# A helical minibinder on the YchJ-like middle domain from *Desulfovibrio*

## The starting design and its site

The target was the YchJ-like middle NTF2-like domain-containing protein from *Desulfovibrio*, and the binder was a helical minibinder of 93 residues. Both the structures and the rankings described here came from computation, with each design judged on its predicted complex; nothing was measured, and whether any of these proteins really binds is unknown.

Target sequence: MTMPDTERIESTPELENTAACPCGSGKSYEECCAPYHEEKCWPQDTLTMLRTRYCAYAVGAWDYLEKTAWQSEDEEPVTAEMLKERSEGIDWLGLSILQSGRDEEEGCDYVDYMAAYVVDGVAREIGEHAYFKTVEDKLYYTGGVPLVREPVRREAPKVGRNDPCPCGSGKKYKKCCGKNA

Starting binder sequence: QLERMEEEFRSKAAIAKTVRDLLEVVEEVARKALGGRLASDFIYSFFYYLQSKGGRSSNPDRRVSKRQLRRIVKTFRTKAESLEAQMRAAAAQ

Structure prediction before any mutation:
Amino acid sequence: MTMPDTERIESTPELENTAACPCGSGKSYEECCAPYHEEKCWPQDTLTMLRTRYCAYAVGAWDYLEKTAWQSEDEEPVTAEMLKERSEGIDWLGLSILQSGRDEEEGCDYVDYMAAYVVDGVAREIGEHAYFKTVEDKLYYTGGVPLVREPVRREAPKVGRNDPCPCGSGKKYKKCCGKNA
Amino acid sequence: QLERMEEEFRSKAAIAKTVRDLLEVVEEVARKALGGRLASDFIYSFFYYLQSKGGRSSNPDRRVSKRQLRRIVKTFRTKAESLEAQMRAAAAQ
């Protein structure tokens, strides 16, 4: 299973094994997302699937992204190579999971999230209402639709001091991003 | 106004057979309802979404799957609602 030692196979993510995991869990990468990216385990719930996929974008685990995406026969496949090319120049800053549940219209489970990134020196944010389904006992990401923030009449955060921080650290807002606000 | 745009999109999109047909419906409906720069911005945002999902860039003559259609209709609704909210926020200034 060892990759042919090319830079396009991401079996060896670029992040140090003791570094904090990009998913914001508070664990090291080695203890959190690395086992999933190394194919030692498979996500058992939508939040884990979302966090490990976000982390895969951050560390360059492109094969993991391809394998965990459901590839419908009547749609064009999405490959690790395409994902790598589409990700050039993007530095991911953090993940904020807003809510999750069941989307009755789509007939599957969903997670709403926002992700912050930098491209060409500009900080930006994207959001997705992401869909997931289970096929033969394995959970897959099946794409999603855009999720945009409500129009801001405000520049300041609307997060309560004791709410989970929107950066995805797992800390309360007052002890993370809200500490110096 | 934007509700009428969404309703028109949904009805015309339901009979689209290819990705190209669907993109043409988006452009037609948006230009009719919004006009000018608003229409162009709306269409660009919508096409950027489809490009990021691979739906337009590889084969626009590919048939639209039922899943693609549902998600494109929902995307259109979401972007129309976002535009309406932006217009309300701007008017409140």

In its predicted pose, the starting design met the target with helix 3, helix 4 and the loop between them. Binder Y49, on helix 3, lay against V145 and P146 of a target strand and hydrogen-bonded to the backbone of G144. The loop and the start of helix 4 faced an acidic target loop, where binder R62 hydrogen-bonded to the backbone of D74 and R67 formed a salt bridge with E75. Further along helix 4, binder R70 and R71 paired with target E106, and T75 rested on P146.

Each round below mutated the best design so far and was compared with it.

## The connecting loop and helix 4

The first round changed R to K at position 62, in the loop before helix 4, and the variant ranked lower, so the starting design was kept. R62 had hydrogen-bonded to the backbone of target D74 and lain against E75, whereas K62 could not be placed with confidence. Both side chains are positively charged, so charge alone does not account for the drop; the lost hydrogen bond may have contributed.

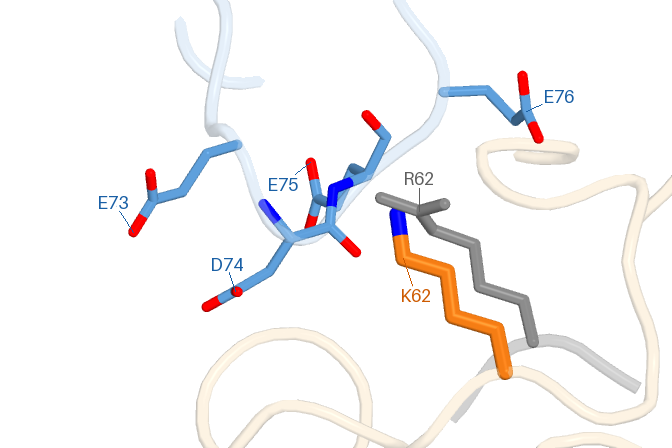
Close-up of R to K at position 62, with the old side chain in gray, the new one in orange and target residues E73, D74, E75 and E76 in blue. Here and below, any dashes link polar atoms that lie close in one sampled model; only those that persist from model to model count as bonds in the text.

Next came T to V at position 78, on helix 4. This design ranked higher and became the best design so far. T78 had only grazed target P146, while V78 made firm contact with it. The binder also settled into a somewhat different pose, in which Y49 lost its hydrogen bond to the backbone of G144. A likely reason for the gain is that valine, being less polar than threonine, is better company for a proline.

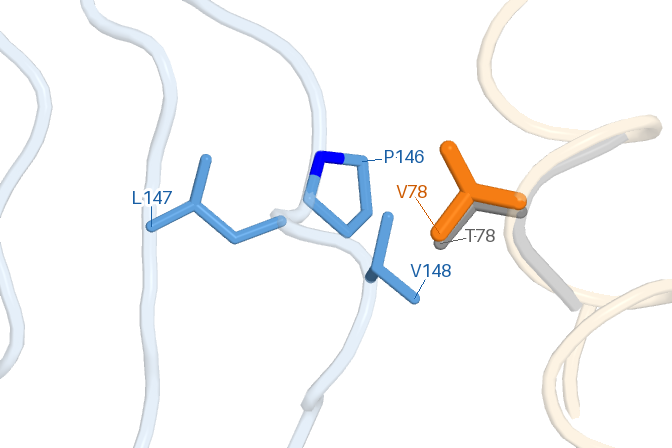
Close-up of T to V at position 78, the old binder laid onto the new pose, with target residues P146, L147 and V148.

Three mutations on helix 4 were then made together: R to Q at position 67, Q to R at position 68 and R to Y at position 71. The combination ranked higher and was carried forward. R67 had bridged to target E75 while sitting near the like charge of K133; Q67 hydrogen-bonded to K133 instead. R68 kept its predecessor's contact with E75 and added a salt bridge. At position 71, arginine's salt bridge with E106 gave way to a tyrosine lying across E106, Y131, T142 and G143, still hydrogen-bonded to T142, and binder K74 now bridged to E106. The new set may simply share out the charges better, but the round cannot say which mutation mattered.

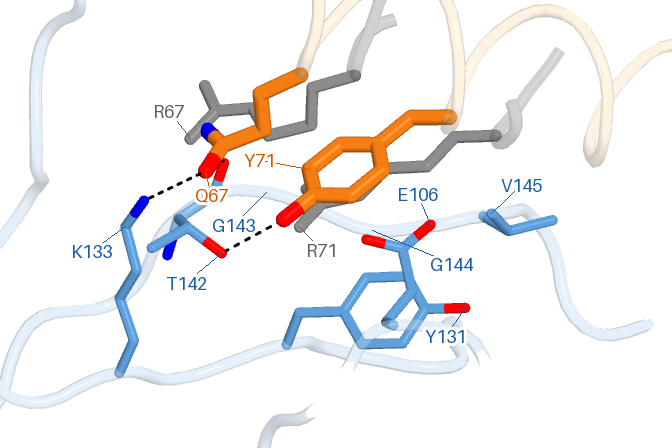
Close-up of R to Y at position 71 and R to Q at position 67, with target residues E106, Y131, K133, T142, G143, G144 and V145.

The following round paired V to I at position 25, on helix 2, with R to N at position 62, in the loop. It ranked higher and replaced the best design so far. Position 25 had no lasting contact with the target before or after, and N62 rested on target E76 just as R62 had in the preceding design. The pose shifted, but the contacts do not explain the gain.

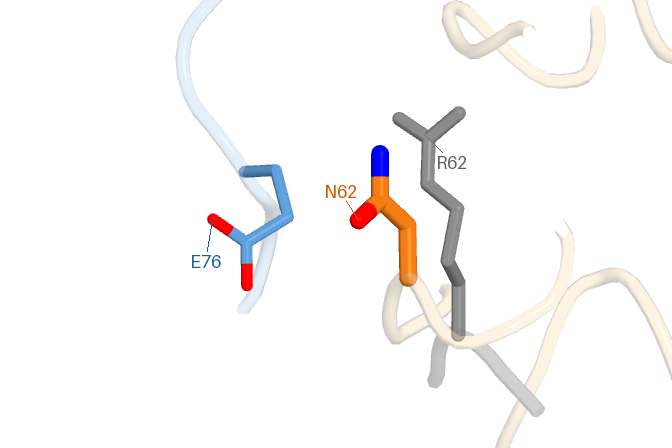
Close-up of R to N at position 62, with target residue E76.

## Helix 3 and the middle of helix 4

On helix 3, Y to L at position 44 was combined with S to D at position 52. The result ranked level with the best design so far and was not adopted. Y44 had touched target A156, V159 and P166, and L44 held none of them. S52 had offered only a backbone hydrogen bond to target R86, whereas D52 formed a salt bridge with it. Opposite charges suit each other, so a gain at 52 may have offset a loss at 44, though the two were never separated.

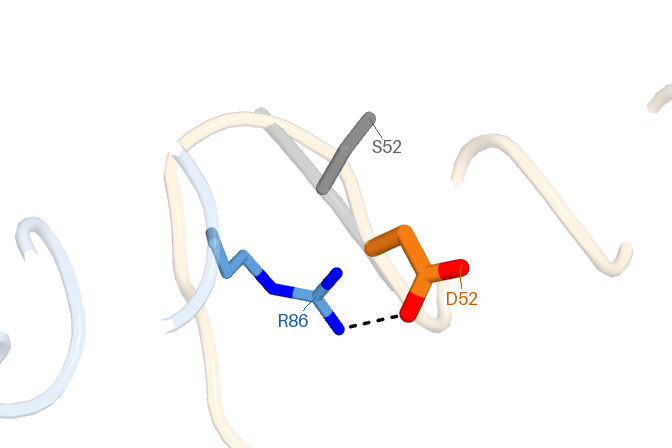
Close-up of S to D at position 52, with target residue R86.

R to H at position 68, on helix 4, ranked far lower, and R68 was retained. That arginine had bridged to target E75, lain against it and hydrogen-bonded to the backbone of T142. H68 kept contact and a hydrogen bond with E75 but lost T142, and binder V78 came away from V145. New contacts from binder R56 to E75 and from K74 to D103 did not make up for this. Histidine is mostly uncharged at neutral pH, which probably makes it a weaker partner for an acid.

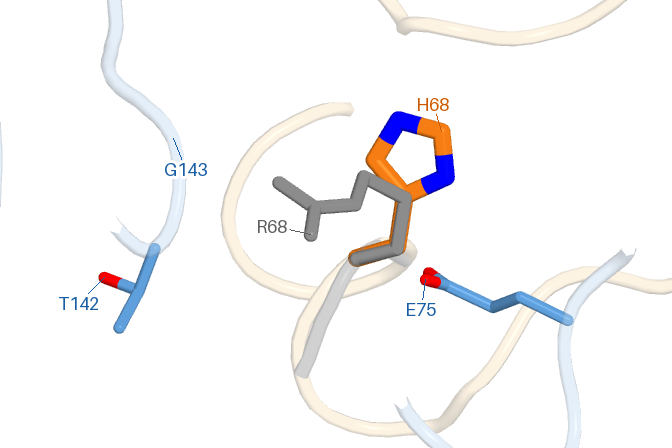
Close-up of R to H at position 68, with target residues E75, T142 and G143.

One helical turn before position 78, T to H at position 75 also sent the ranking far lower, and the mutation was dropped. T75 and H75 both rested on target P146, and binder R77 even gained a salt bridge with E105. The pose moved, yet nothing in the contacts accounts for so large a fall.

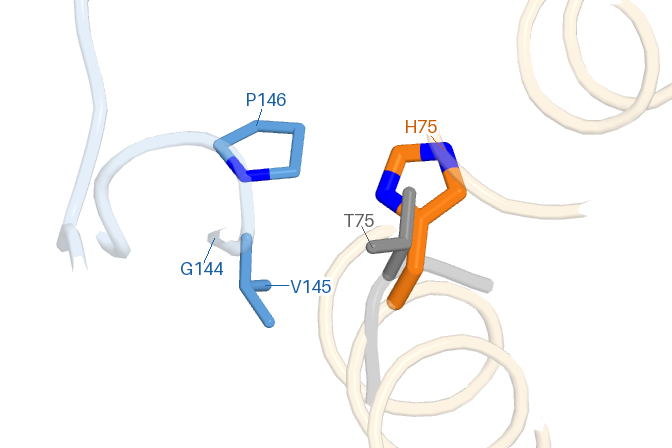
Close-up of T to H at position 75, with target residues G144, V145 and P146.

## Helix 2, helix 3 and the loop that follows

Another round joined L to Q at position 23 and E to D at position 27, both on helix 2, with Y to W at position 49 on helix 3. It ranked higher and was carried forward. Q23 gained a hydrogen bond to the backbone of target C167, while D27 lost the faint touch E27 had made with C176 and C177. Y49 had by then been touching only P146; W49 spread over I126, E128, V145 and P146. Nearby, binder I43 reached C177, and Q51 met P166 and made a backbone hydrogen bond to R86. Tryptophan's broad aromatic surface plausibly suits this patch, but the credit belongs to the trio.

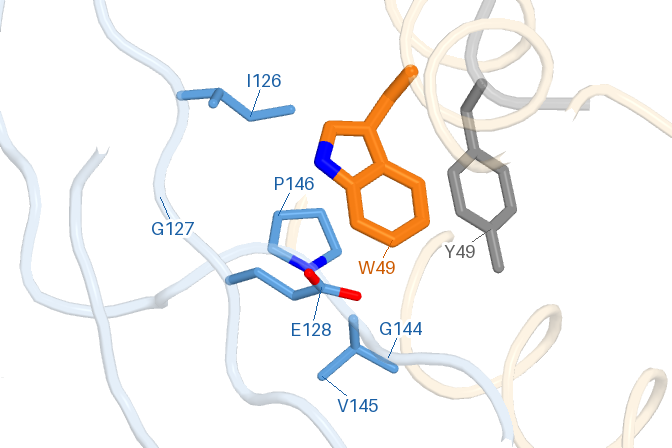
Close-up of Y to W at position 49, with target residues I126, G127, E128, G144, V145 and P146.

K to R at position 53, where helix 3 gives way to the loop, left the ranking essentially unchanged, and K53 stayed. Both side chains hydrogen-bonded to target Y113 and bridged to E128; lysine also lay against E128, arginine against I126. Either positive charge seems to serve beside this acid.

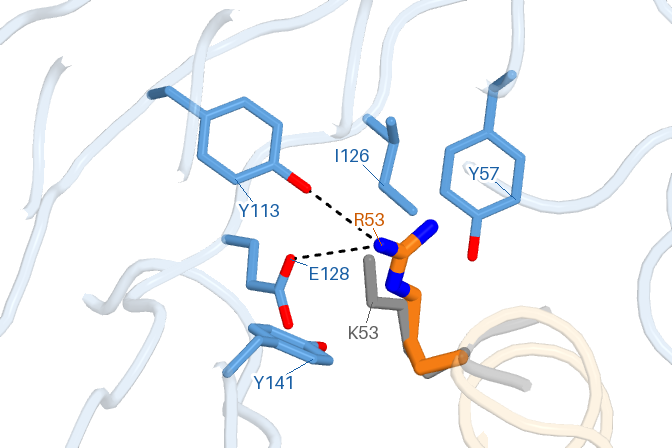
Close-up of K to R at position 53, with target residues Y57, Y113, I126, E128 and Y141.

Further into the loop, S to G at position 57 made no real difference to the ranking either, and the serine was kept. S57 had merely brushed target C167 and G168, and G57 touched nothing. Binder R68 lost its hydrogen bond to the backbone of T142, but with so little contact at position 57 itself, a small effect is unsurprising.

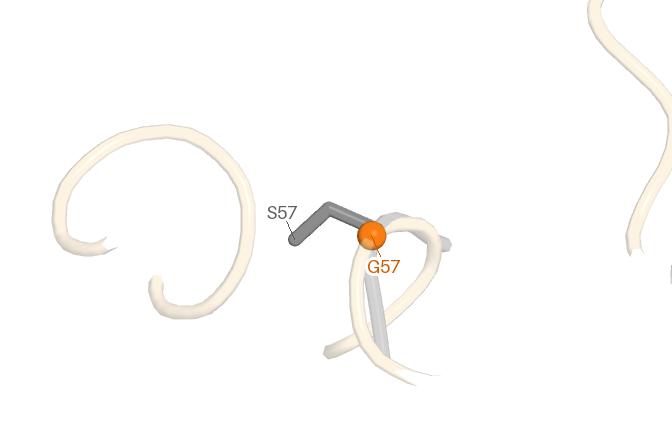
Close-up of S to G at position 57, with no target residue close enough to be drawn.

## Contacts shared between helices 3 and 4

I to N at position 43 and Y to M at position 48, on helix 3, were tried with R to Q at position 70, on helix 4. This variant ranked far lower and was set aside. All three positions lost their contacts: I43 with target C177, Y48 with A156, and R70 its salt bridge with E106. Binder Q67 and R68 also lost hydrogen bonds, to K133 and to the backbone of T142. Replacing a charged partner of E106 with a neutral one probably hurt, but the three losses cannot be told apart.

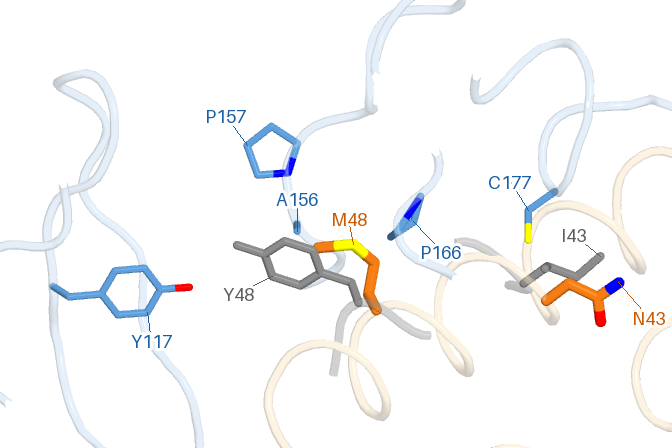
Close-up of Y to M at position 48 and I to N at position 43, with target residues Y117, A156, P157, P166 and C177.

P to N at position 60, in the loop, together with Y to H at position 71, on helix 4, ranked far lower and was not kept. P60 had rested on target G168 and S169, and N60 touched neither. H71 gained a hydrogen bond to E106 and stayed against Y131 and G143, but gave up both its contact and its hydrogen bond with T142. As the pose shifted, binder I43 and Y44 lost contacts on helix 3. Histidine's smaller ring may cover this surface less well, though P60 could equally be to blame.

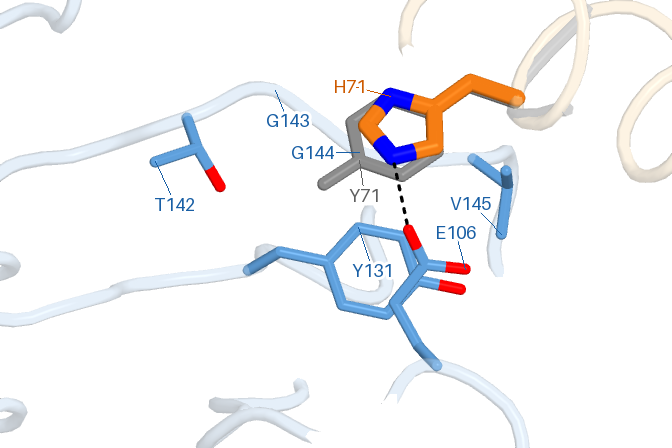
Close-up of Y to H at position 71, with target residues E106, Y131, T142, G143, G144 and V145.

A further combination took F to M at position 47 on helix 3, N to K at position 62 in the loop and Q to R at position 67 on helix 4. It ranked far lower, leaving the best design so far in place. M47 lost F47's contact with target C167, and K62 lost N62's contact with E76. R67 bridged to E75 and hydrogen-bonded to the backbone of T142, but no longer bonded to K133. Binder W49 also came off V145. Arginine is an unlikely partner for positively charged K133, which may be part of the cause.

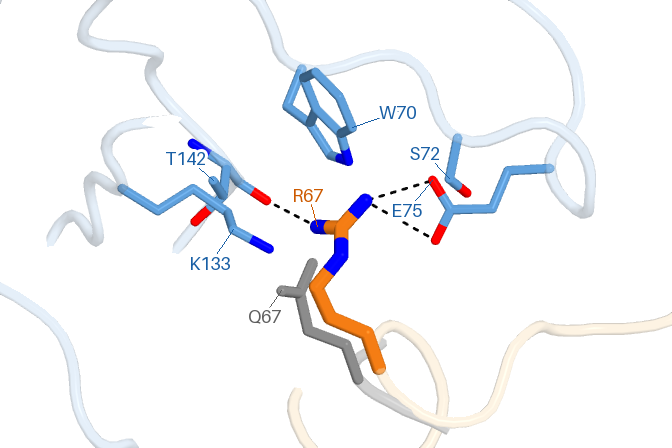
Close-up of Q to R at position 67, with target residues W70, S72, E75, K133 and T142.

Position 75 was then changed from T to V, and the design ranked far lower, so T75 remained. V75 touched both V145 and P146 where T75 had touched only P146, while binder Q67 lost its hydrogen bond to K133. More nonpolar contact did not help here, and the contacts leave the size of the drop unexplained.

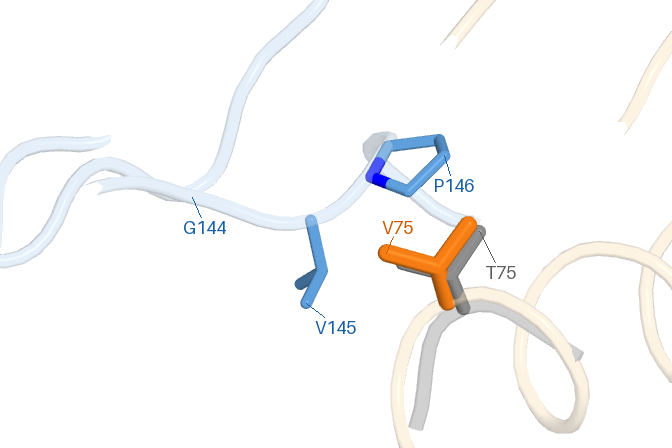
Close-up of T to V at position 75, with target residues G144, V145 and P146.

## The proline-rich edge and the acidic loop

Q to V at position 51, on helix 3, ranked higher and became the best design so far. Q51 had touched target P166 and made a backbone hydrogen bond to R86; V51 gave these up and lay against P164. With the shift in pose, binder F47 turned from C167 to P164 and P166, and Y48 reached I126, while I43 and Y44 lost contacts with C177 and V159. A nonpolar side chain probably sits more comfortably than glutamine beside these prolines.

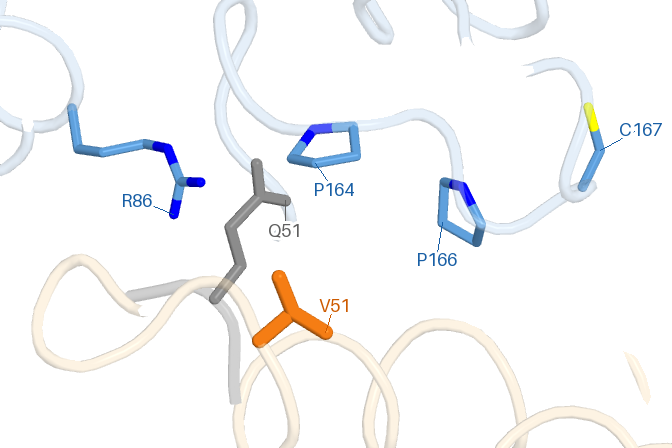
Close-up of Q to V at position 51, with target residues R86, P164, P166 and C167.

In the loop, S to R at position 65 ranked far lower and was rejected. S65 had hydrogen-bonded to target E75 through both its backbone and its side chain, and R65 could not be placed with confidence. Opposite charge was evidently not enough; the much larger side chain may not fit where serine sat close to the acid.

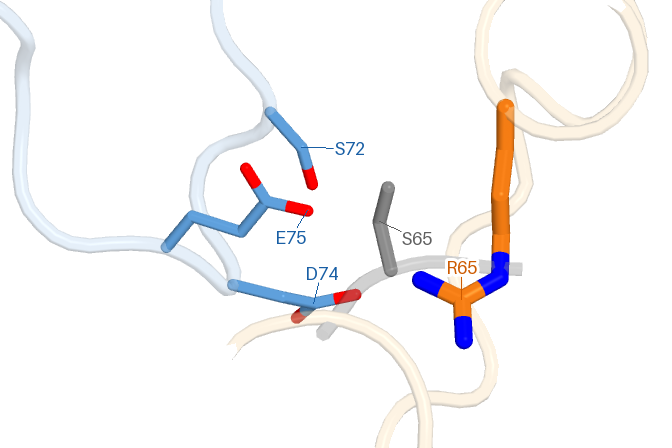
Close-up of S to R at position 65, the variant laid onto the earlier design's pose, with target residues S72, D74 and E75.

## The aromatic residues over the strands

W to L at position 49, on helix 3, was joined with Y to H at position 71, on helix 4. The pair ranked far lower and was discarded. L49 kept only P146 of the four target residues W49 had covered, and H71 kept Y131 and gained a hydrogen bond to E106 but lost T142 and G143. Binder F47 and Y48 also lost their contacts with P164, P166 and I126. Less aromatic surface over the strands is a plausible cause, shared between the two positions.

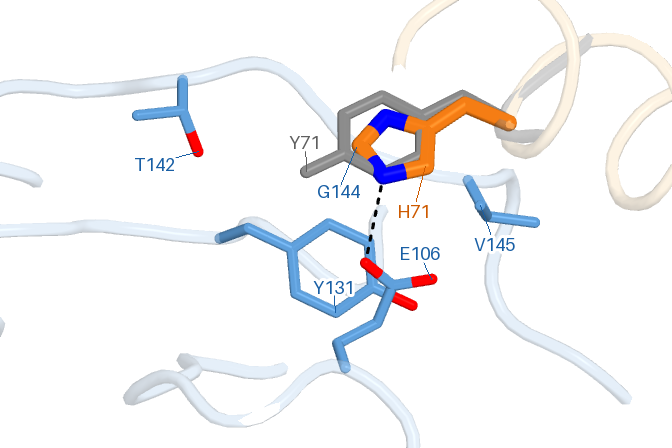
Close-up of Y to H at position 71, the old binder laid onto the new pose, with target residues E106, Y131, T142, G144 and V145.

Y to N at position 48 on helix 3 was tested with Q to D at position 67 and Y to D at position 71 on helix 4. Again the ranking fell far, and none of the three was kept. N48 lost everything Y48 had touched: I126, P157, K158 and V159. D67 did form a salt bridge with target K133, but D71 kept only Y131, and it placed a negative charge where tyrosine had lain against acidic E106. That charge may have been unwelcome, though the lost contacts at 48 could matter as much.

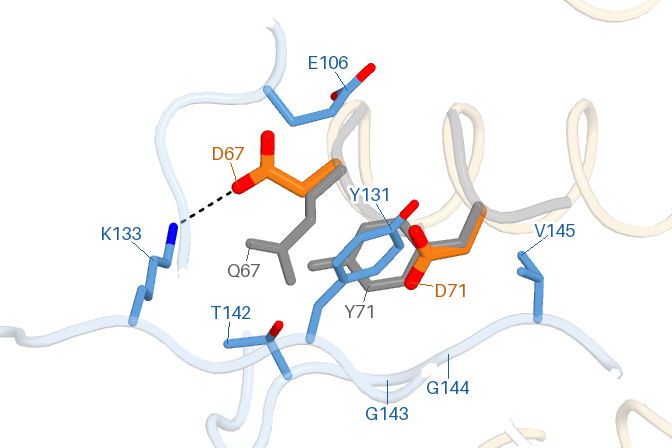
Close-up of Y to D at position 71 and Q to D at position 67, with target residues E106, Y131, K133, T142, G143, G144 and V145.

The overall best was therefore the design that gained V51, which ranked far higher than the starting design.

Final binder sequence: QLERMEEEFRSKAAIAKTVRDLQEIVDEVARKALGGRLASDFIYSFFYWLVSKGGRSSNPDNRVSKQRLRYIVKTFRVKAESLEAQMRAAAAQ

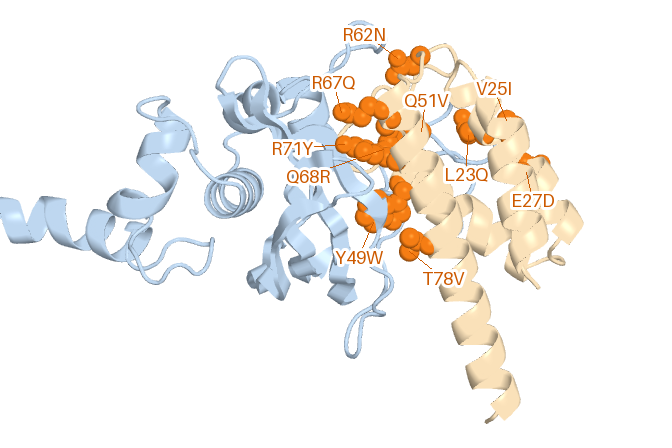
The whole final complex, with the target in pale blue, the binder in pale orange and the side chains that differ from the start shown as orange spheres.

## What this target wants from a binder

The predictions favor a binder that lays nonpolar and aromatic side chains over the target's strands and proline-rich edge, and places positive charge beside its acids. On helix 3 of the final design, W49 covers I126, E128, V145 and P146, while F47, Y48 and V51 line the stretch from P157 to P166. V51 earned its place alone. The case for the aromatics at 47, 48 and 49 is less certain, because they were only ever changed in company.

On helix 4, V78 suits P146, as its single mutation showed. Y71 is favored over histidine or aspartate against Y131 and T142, though always alongside other mutations. Position 75 is best left as threonine: histidine and valine each ranked far lower there, for reasons the contacts do not reveal.

Among the charges, R68 is favored over histidine beside E75, and K53 can be lysine or arginine beside E128. R70 and K74 both pair with E106, and the one variant that lost R70 fell far, though two other mutations came with it. Near K133, neutral Q67 is the safer choice, since arginine and aspartate there appeared only in combinations that ranked far lower.

In the loop, S65 should stay small and polar against E75. Lysine at position 62 is best avoided, while asparagine was accepted there. Position 57 tolerates glycine. Above all, the predictions warn against assuming that a matching charge or an extra contact is enough: R65 faced an acid and V75 touched more of the target, yet both ranked far lower.